Biochemist: An arginine on a strand of bacterial 5-hydroxyisourate hydrolase meets all three heavy-chain CDRs of this antibody Fv.

The target is: MSTSPITTHVLDTSRGRPAEGVPVVLERLEDSGEAVVLGRGETDADGRLRDLLPPEPRPKPGTYRITFDTGAYFAAHGTTGFYPSVAITFHLRAPEEHHHVPLLLNPYGFSTYRGS

The starting Fv is: VH: QVQLVESGGGVVRPGRSLRLSCAASGFTLRKYEMNWVRQAPGKGLEWVAYIAFISTLKYYRDSVKGRFTISRDDSKNTLYLQMNSLRTEDTAVYYCARFGGDSKYGGGGFNYMDVWGLGTTVTVSS VL: DIVMTQSPLSLSVTPGEPASISCRSSQSVLLMDPFSVLDWYLQKPGHSPQLLIYLVSKRASGVPDRFSGSGSGTEYTLKISRVEAEDVGVYYCMQTGRSPYTFGQGTKLEIK

Predicted starting complex, target first:
Amino acid sequence: MSTSPITTHVLDTSRGRPAEGVPVVLERLEDSGEAVVLGRGETDADGRLRDLLPPEPRPKPGTYRITFDTGAYFAAHGTTGFYPSVAITFHLRAPEEHHHVPLLLNPYGFSTYRGS
Amino acid sequence: QVQLVESGGGVVRPGRSLRLSCAASGFTLRKYEMNWVRQAPGKGLEWVAYIAFISTLKYYRDSVKGRFTISRDDSKNTLYLQMNSLRTEDTAVYYCARFGGDSKYGGGGFNYMDVWGLGTTVTVSS
Amino acid sequence: DIVMTQSPLSLSVTPGEPASISCRSSQSVLLMDPFSVLDWYLQKPGHSPQLLIYLVSKRASGVPDRFSGSGSGTEYTLKISRVEAEDVGVYYCMQTGRSPYTFGQGTKLEIK
């Protein structure tokens, strides 16, 4: 693993294209409910963000939240969308494994899954 | 040539409101995360608020939560601090400050305030 | 909240002599190993703060190499190998590893 242990890929399914320039923030959620920002970036021309965290050390097991500024993305394209932002909370249980959390996005819907 | 300039400070009575502005030049505010930091007369530095480049993600110190709102208008390259229900303990010089990042590990993964504004003075007194 | 405690709070130094300022955190400021988000700022009299050191030990652009930072866990130190007149001001450590972000109380450095 030469890239971030947590990565994402955003596809704009309404345009059939990668979503470039989507701002992304990664947080770790503490047991108390407080959040700690660990990483941030924007998706590249391929809709990918590969350097969200350094490749080492591996992230601690815990609860993480990745947030996408979908409002900024749609505004940049002159499109009215339903989602000002999208936040996906997920468990990281196996720190040695890569965690890919992609977003399939259109103005009024989205999907996510654990990829590879 | 990178510069931050605050404005909107003044003298107000307790319970009133002020809106501070921070005009950025020499860089695109949209690409950075921003803070407000204040310094009471004769006292040390105190962090007030943070806004990510995802504008809905904001952190505040407890003593201002619910009263202050950090925001930005990227089209005007300007950061704001709306201060409501002002108290005498809010009296301070207010600085805006830009988080820089270590680009080796992503644009905003590890933050330190590399550019500071000139400050604007807020005095809350009866 | 993570409390940052500086010592000494004031020091007076003969030009050319070394100076050392310590900063202790009430909890670890390690964001992820080996990265501790501990920075040092200098506020010269009548000026805005300026960044000196970030990530414990990295010097900001334009900062002379007589400034150095070190530490780990909860103990951090800023050292000035030879104090010069331009070093006068108040030095602050700061953590940005956990909200709320917090500064130390400040250490005032004066020339004797």

Structural biologist: That is R40. Binder residues carry H: or L: for the heavy or light chain, target residues have no prefix, and numbering is sequential along each chain. Every structure and every change in binding here comes from computation, not measurement.

Biochemist: What does L:G97Y do?

Structural biologist: The CDR-L3 glycine only grazes V36. Computed binding goes up, and this mutant becomes the baseline. The tyrosine lies against V36 and hydrogen-bonds to R28 and E30, so it probably uses surface that glycine cannot reach.

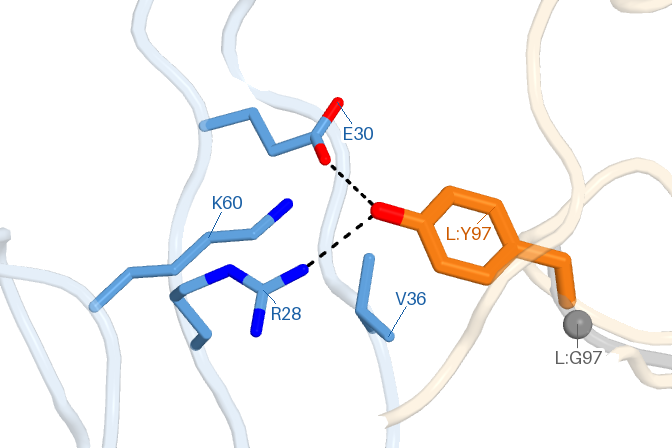
L:G97Y with R28, E30, V36 and K60, showing the old residue in gray, the new in orange and the target's in blue. Dashes in these pictures mark polar contacts in a single prediction; only those that persist from model to model count as bonds in the text.

Biochemist: And L:M32F?

Structural biologist: This CDR-L1 methionine rests on P54 and P57. Phenylalanine is superior by the score and is kept. It touches both prolines and adds L38 and L53, suggesting that a broad ring covers this nonpolar patch better than a flexible chain.

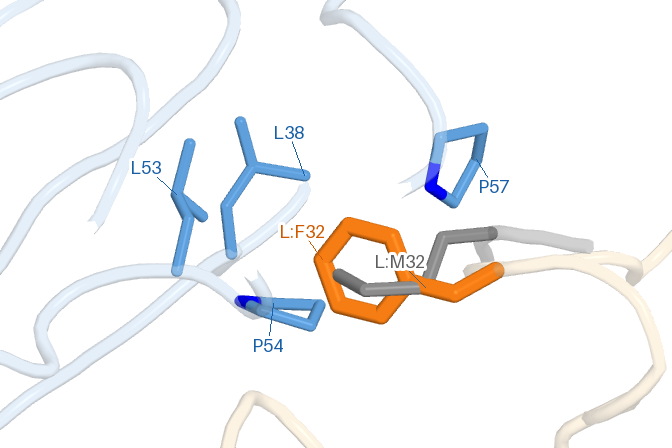
L:M32F with L38, L53, P54 and P57.

Biochemist: What about H:E33Y/L:S99I?

Structural biologist: H:E33, in CDR-H1, forms a salt bridge with R40, while L:S99, in CDR-L3, hydrogen-bonds to the A35 backbone through both backbone and side chain. The mutant scores far below the baseline and is dropped. Its pose is too uncertain to read contacts from. Losing the charge or the hydroxyl could be responsible, as could the added bulk.

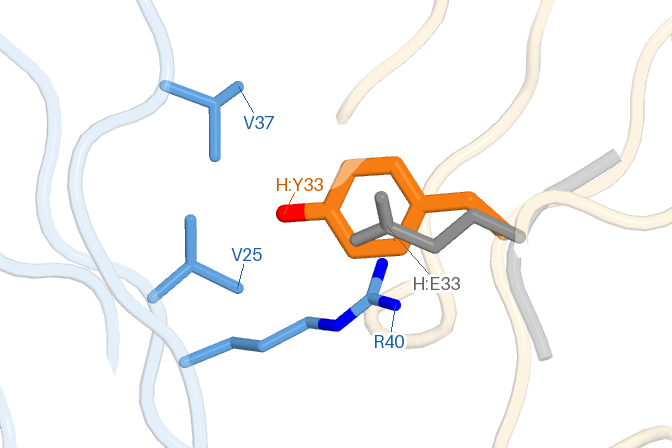
H:E33Y with V25, V37 and R40.

Biochemist: How does H:E33D/H:G108Y fare?

Structural biologist: The glutamate pairs with R40, and the CDR-H3 glycine skims L38, G39 and R40. Computed binding goes up, so both mutations carry forward. Aspartate preserves the salt bridge, tyrosine settles on L52, L53 and P54, and neighboring H:G107 gains a backbone hydrogen bond with R40. The new packing is a plausible cause, though the two mutations cannot be credited separately.

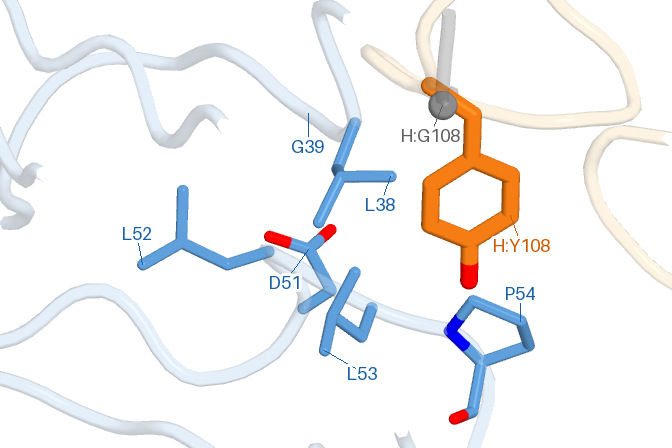
H:G108Y with L38, G39, D51, L52, L53 and P54.

Biochemist: What happens with the charge reversal H:R30E?

Structural biologist: That CDR-H1 arginine makes a salt bridge with E42. Computed binding is essentially unchanged, and the baseline stays. Glutamate finds no lasting partner, so the original bridge seems to contribute little, as is common where water competes for charges.

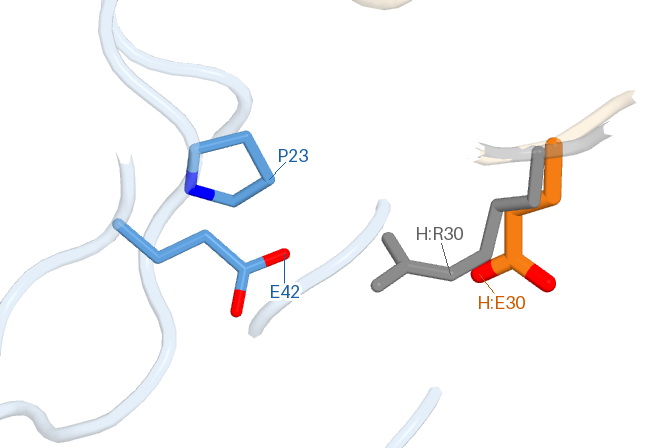
H:R30E with P23 and E42.

Biochemist: And H:I54Y?

Structural biologist: The CDR-H2 isoleucine nestles among P23, V24, V25, T67, F68 and D69. Computed binding goes down sharply, so isoleucine remains. Tyrosine loses V24 and F68, and hydrogen bonds disappear between H:T56 and S85 and between the L:S99 and A35 backbones. The ring is probably too large here and shifts the binder.

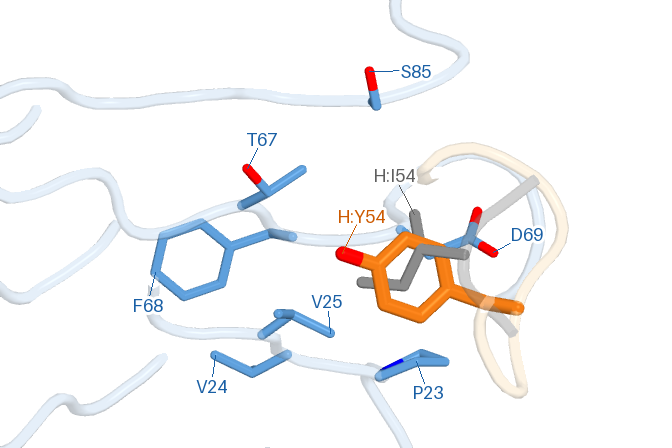
H:I54Y with P23, V24, V25, T67, F68, D69 and S85.

Biochemist: What of L:F35Y/L:S99T?

Structural biologist: L:F35, in CDR-L1, has no stable contact with the target, and L:S99 holds the A35 backbone. This mutant scores above the baseline and replaces it. Threonine keeps the same hydrogen bonds, tyrosine remains without a partner, and L:R98 loses a salt bridge with E34. These contacts do not explain the gain.

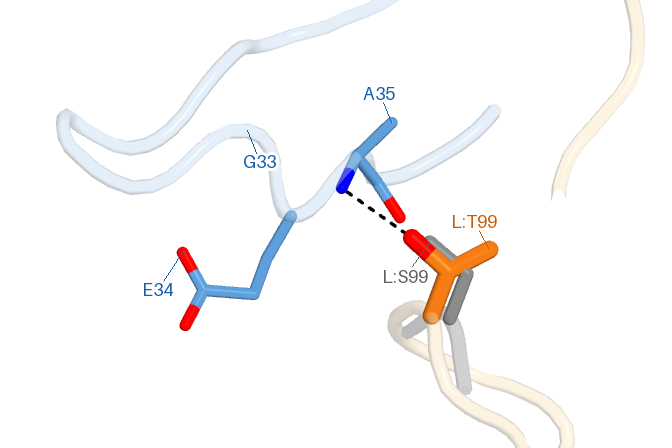
L:S99T with G33, E34 and A35.

Biochemist: How about H:D33Y/L:T99Q?

Structural biologist: The aspartate pairs with R40, and the threonine bonds to A35. The mutant is far inferior by the score and is set aside. Tyrosine touches R40 without a salt bridge, and glutamine merely brushes E34 and A35. Both losses may matter, but each mutant with H:Y33 also removes the hydroxyl at L:99, so the blame cannot be divided.

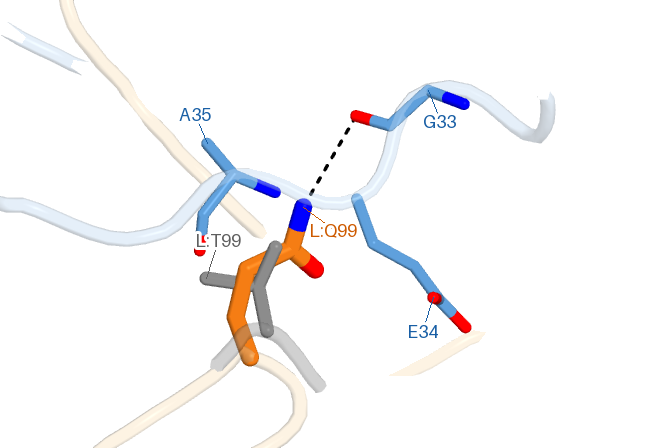
L:T99Q with G33, E34 and A35.

Biochemist: What does H:Y50I/L:R98K give?

Structural biologist: H:Y50, in CDR-H2, lightly touches V37 and R40, while L:R98, in CDR-L3, lies against E30, E34 and V36. The mutant scores about level with the baseline, which stands. Isoleucine makes no persistent contact, and lysine keeps the arginine's neighbors while forming a salt bridge with E34. Either both changes matter little or they offset each other.

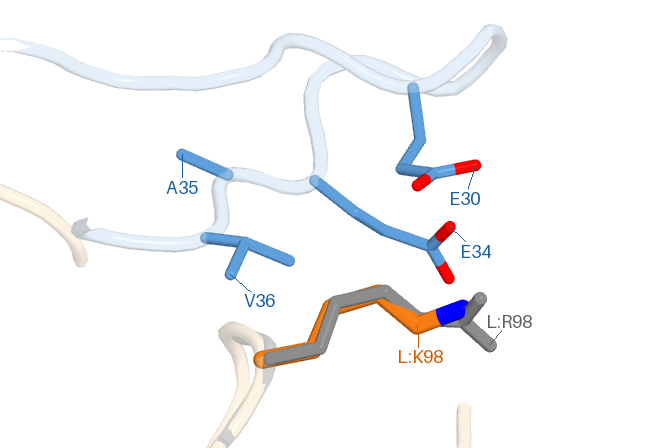
L:R98K with E30, E34, A35 and V36.

Biochemist: And H:Y59L/L:F32Y?

Structural biologist: H:Y59, in CDR-H2, hydrogen-bonds to E27 and R65 and touches A35, while L:F32 covers L38, L53, P54 and P57. Computed binding goes down, and neither mutation is kept. Leucine retains only A35. The new tyrosine bonds to the L38 backbone but gives up P57. The lost heavy-chain hydrogen bonds, a hydroxyl in a nonpolar patch, or both may account for it.

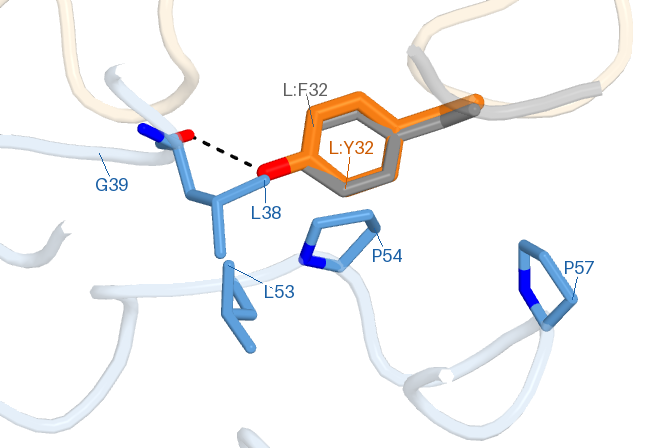
L:F32Y with L38, G39, L53, P54 and P57.

Biochemist: What about H:F53L/H:F99R?

Structural biologist: H:F53, in CDR-H2, spans P23, V25 and R40, and H:F99, in CDR-H3, just reaches R40. This pair is inferior by the score, so both phenylalanines stay. Leucine loses P23 and V25, and the new arginine presses against R40. Reduced packing and repulsion between positive charges are both reasonable suspects.

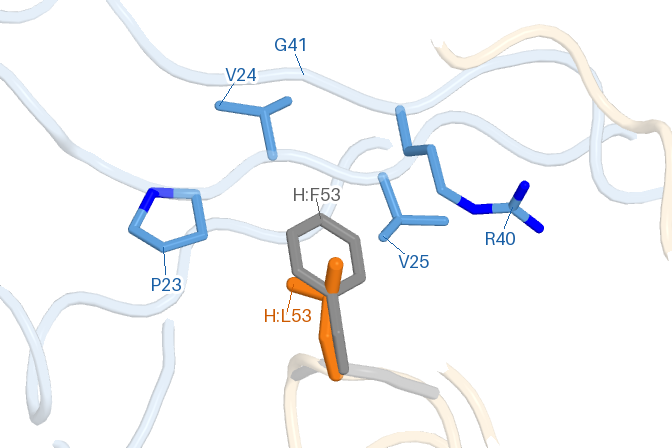
H:F53L with P23, V24, V25, R40 and G41.

Biochemist: How does H:I54V/L:Y97F compare?

Structural biologist: In this baseline, H:I54 contacts P23, V24, V25, T67 and D69, while L:Y97 rests on V36 and bonds to R28. Computed binding holds roughly steady, and the baseline is retained. Valine gives up only T67, and phenylalanine keeps V36 without the hydrogen bond. That suggests a smaller branched residue fits at H:54, and that the ring matters more than the hydroxyl at L:97.

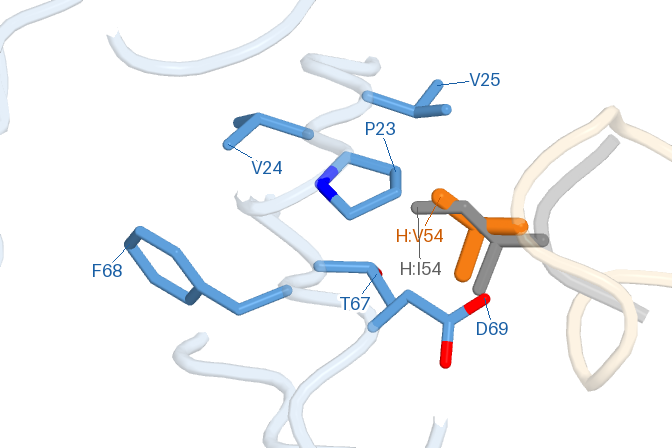
H:I54V with P23, V24, V25, T67, F68 and D69.

Biochemist: And L:L31I/L:D33E?

Structural biologist: Both are in CDR-L1, where the leucine grazes V36, V37 and L38, and the aspartate grazes P57. The mutant is comparable by the score and is not adopted. Isoleucine leans on L38, while glutamate still hardly reaches P57. Conservative changes to such light contacts probably alter little.

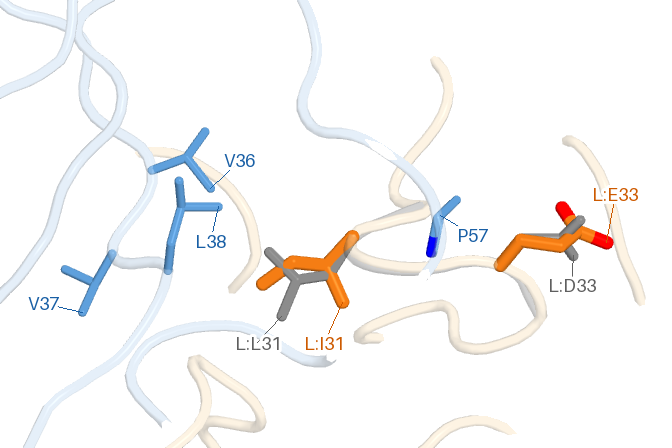
L:L31I/L:D33E with V36, V37, L38 and P57.

Biochemist: What does H:Y105H do?

Structural biologist: This CDR-H3 tyrosine has no consistent target contact in the baseline. Computed binding stays about the same, and tyrosine remains. Histidine makes none either, which likely explains the tie.

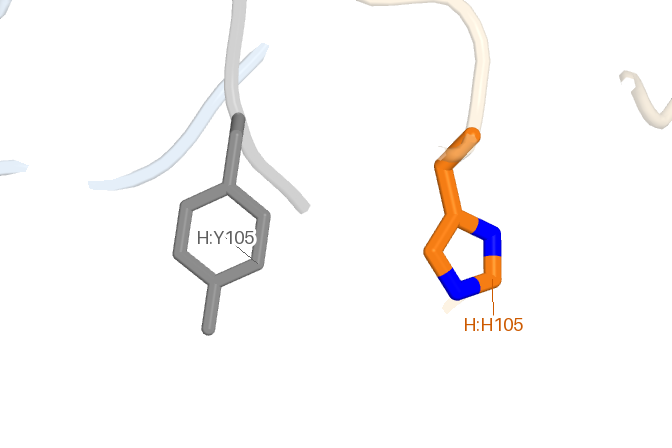
H:Y105H, with the old binder laid onto the new pose and no target residue close enough to draw.

Biochemist: Which design is best overall?

Structural biologist: The one carrying H:E33D/H:G108Y/L:M32F/L:F35Y/L:G97Y/L:S99T. It scores far above the start, and its interface is predicted with confidence.

Its sequence is: VH: QVQLVESGGGVVRPGRSLRLSCAASGFTLRKYDMNWVRQAPGKGLEWVAYIAFISTLKYYRDSVKGRFTISRDDSKNTLYLQMNSLRTEDTAVYYCARFGGDSKYGGYGFNYMDVWGLGTTVTVSS VL: DIVMTQSPLSLSVTPGEPASISCRSSQSVLLFDPYSVLDWYLQKPGHSPQLLIYLVSKRASGVPDRFSGSGSGTEYTLKISRVEAEDVGVYYCMQTYRTPYTFGQGTKLEIK

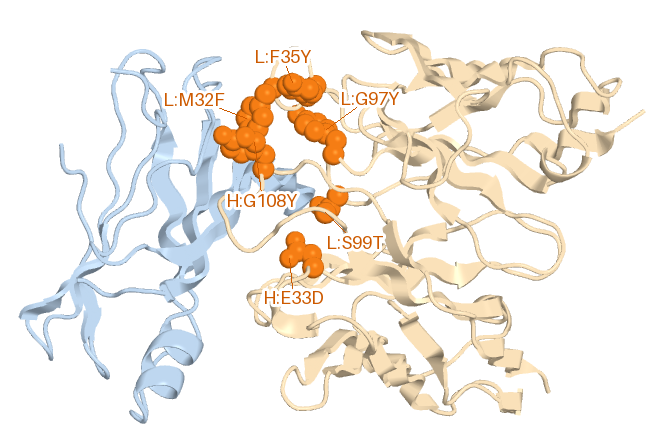
The whole final complex, with the target pale blue, the binder pale orange and side chains that differ from the start as orange spheres.

Biochemist: So what does this target want from a binder?

Structural biologist: The predictions favor aromatic rings on its nonpolar patches, most clearly at L:32 against L38, L53, P54 and P57, and at L:97 against V36. At H:54 they favor a compact, branched side chain.

With less certainty, because the mutations come in pairs, they favor an acid at H:33 facing R40, phenylalanine at H:53, tyrosines at H:59 and H:108, and a small hydroxyl-bearing residue at L:99 for the A35 backbone. The modelled CDR-H3 backbone also hydrogen-bonds to L38 and R40.

Above all, the predictions argue against a bulky ring at H:54 and against losing the H:33 acid and L:99 hydroxyl together. A positive charge beside R40 is also suspect, whereas H:30 and H:105 appear to leave room for variation.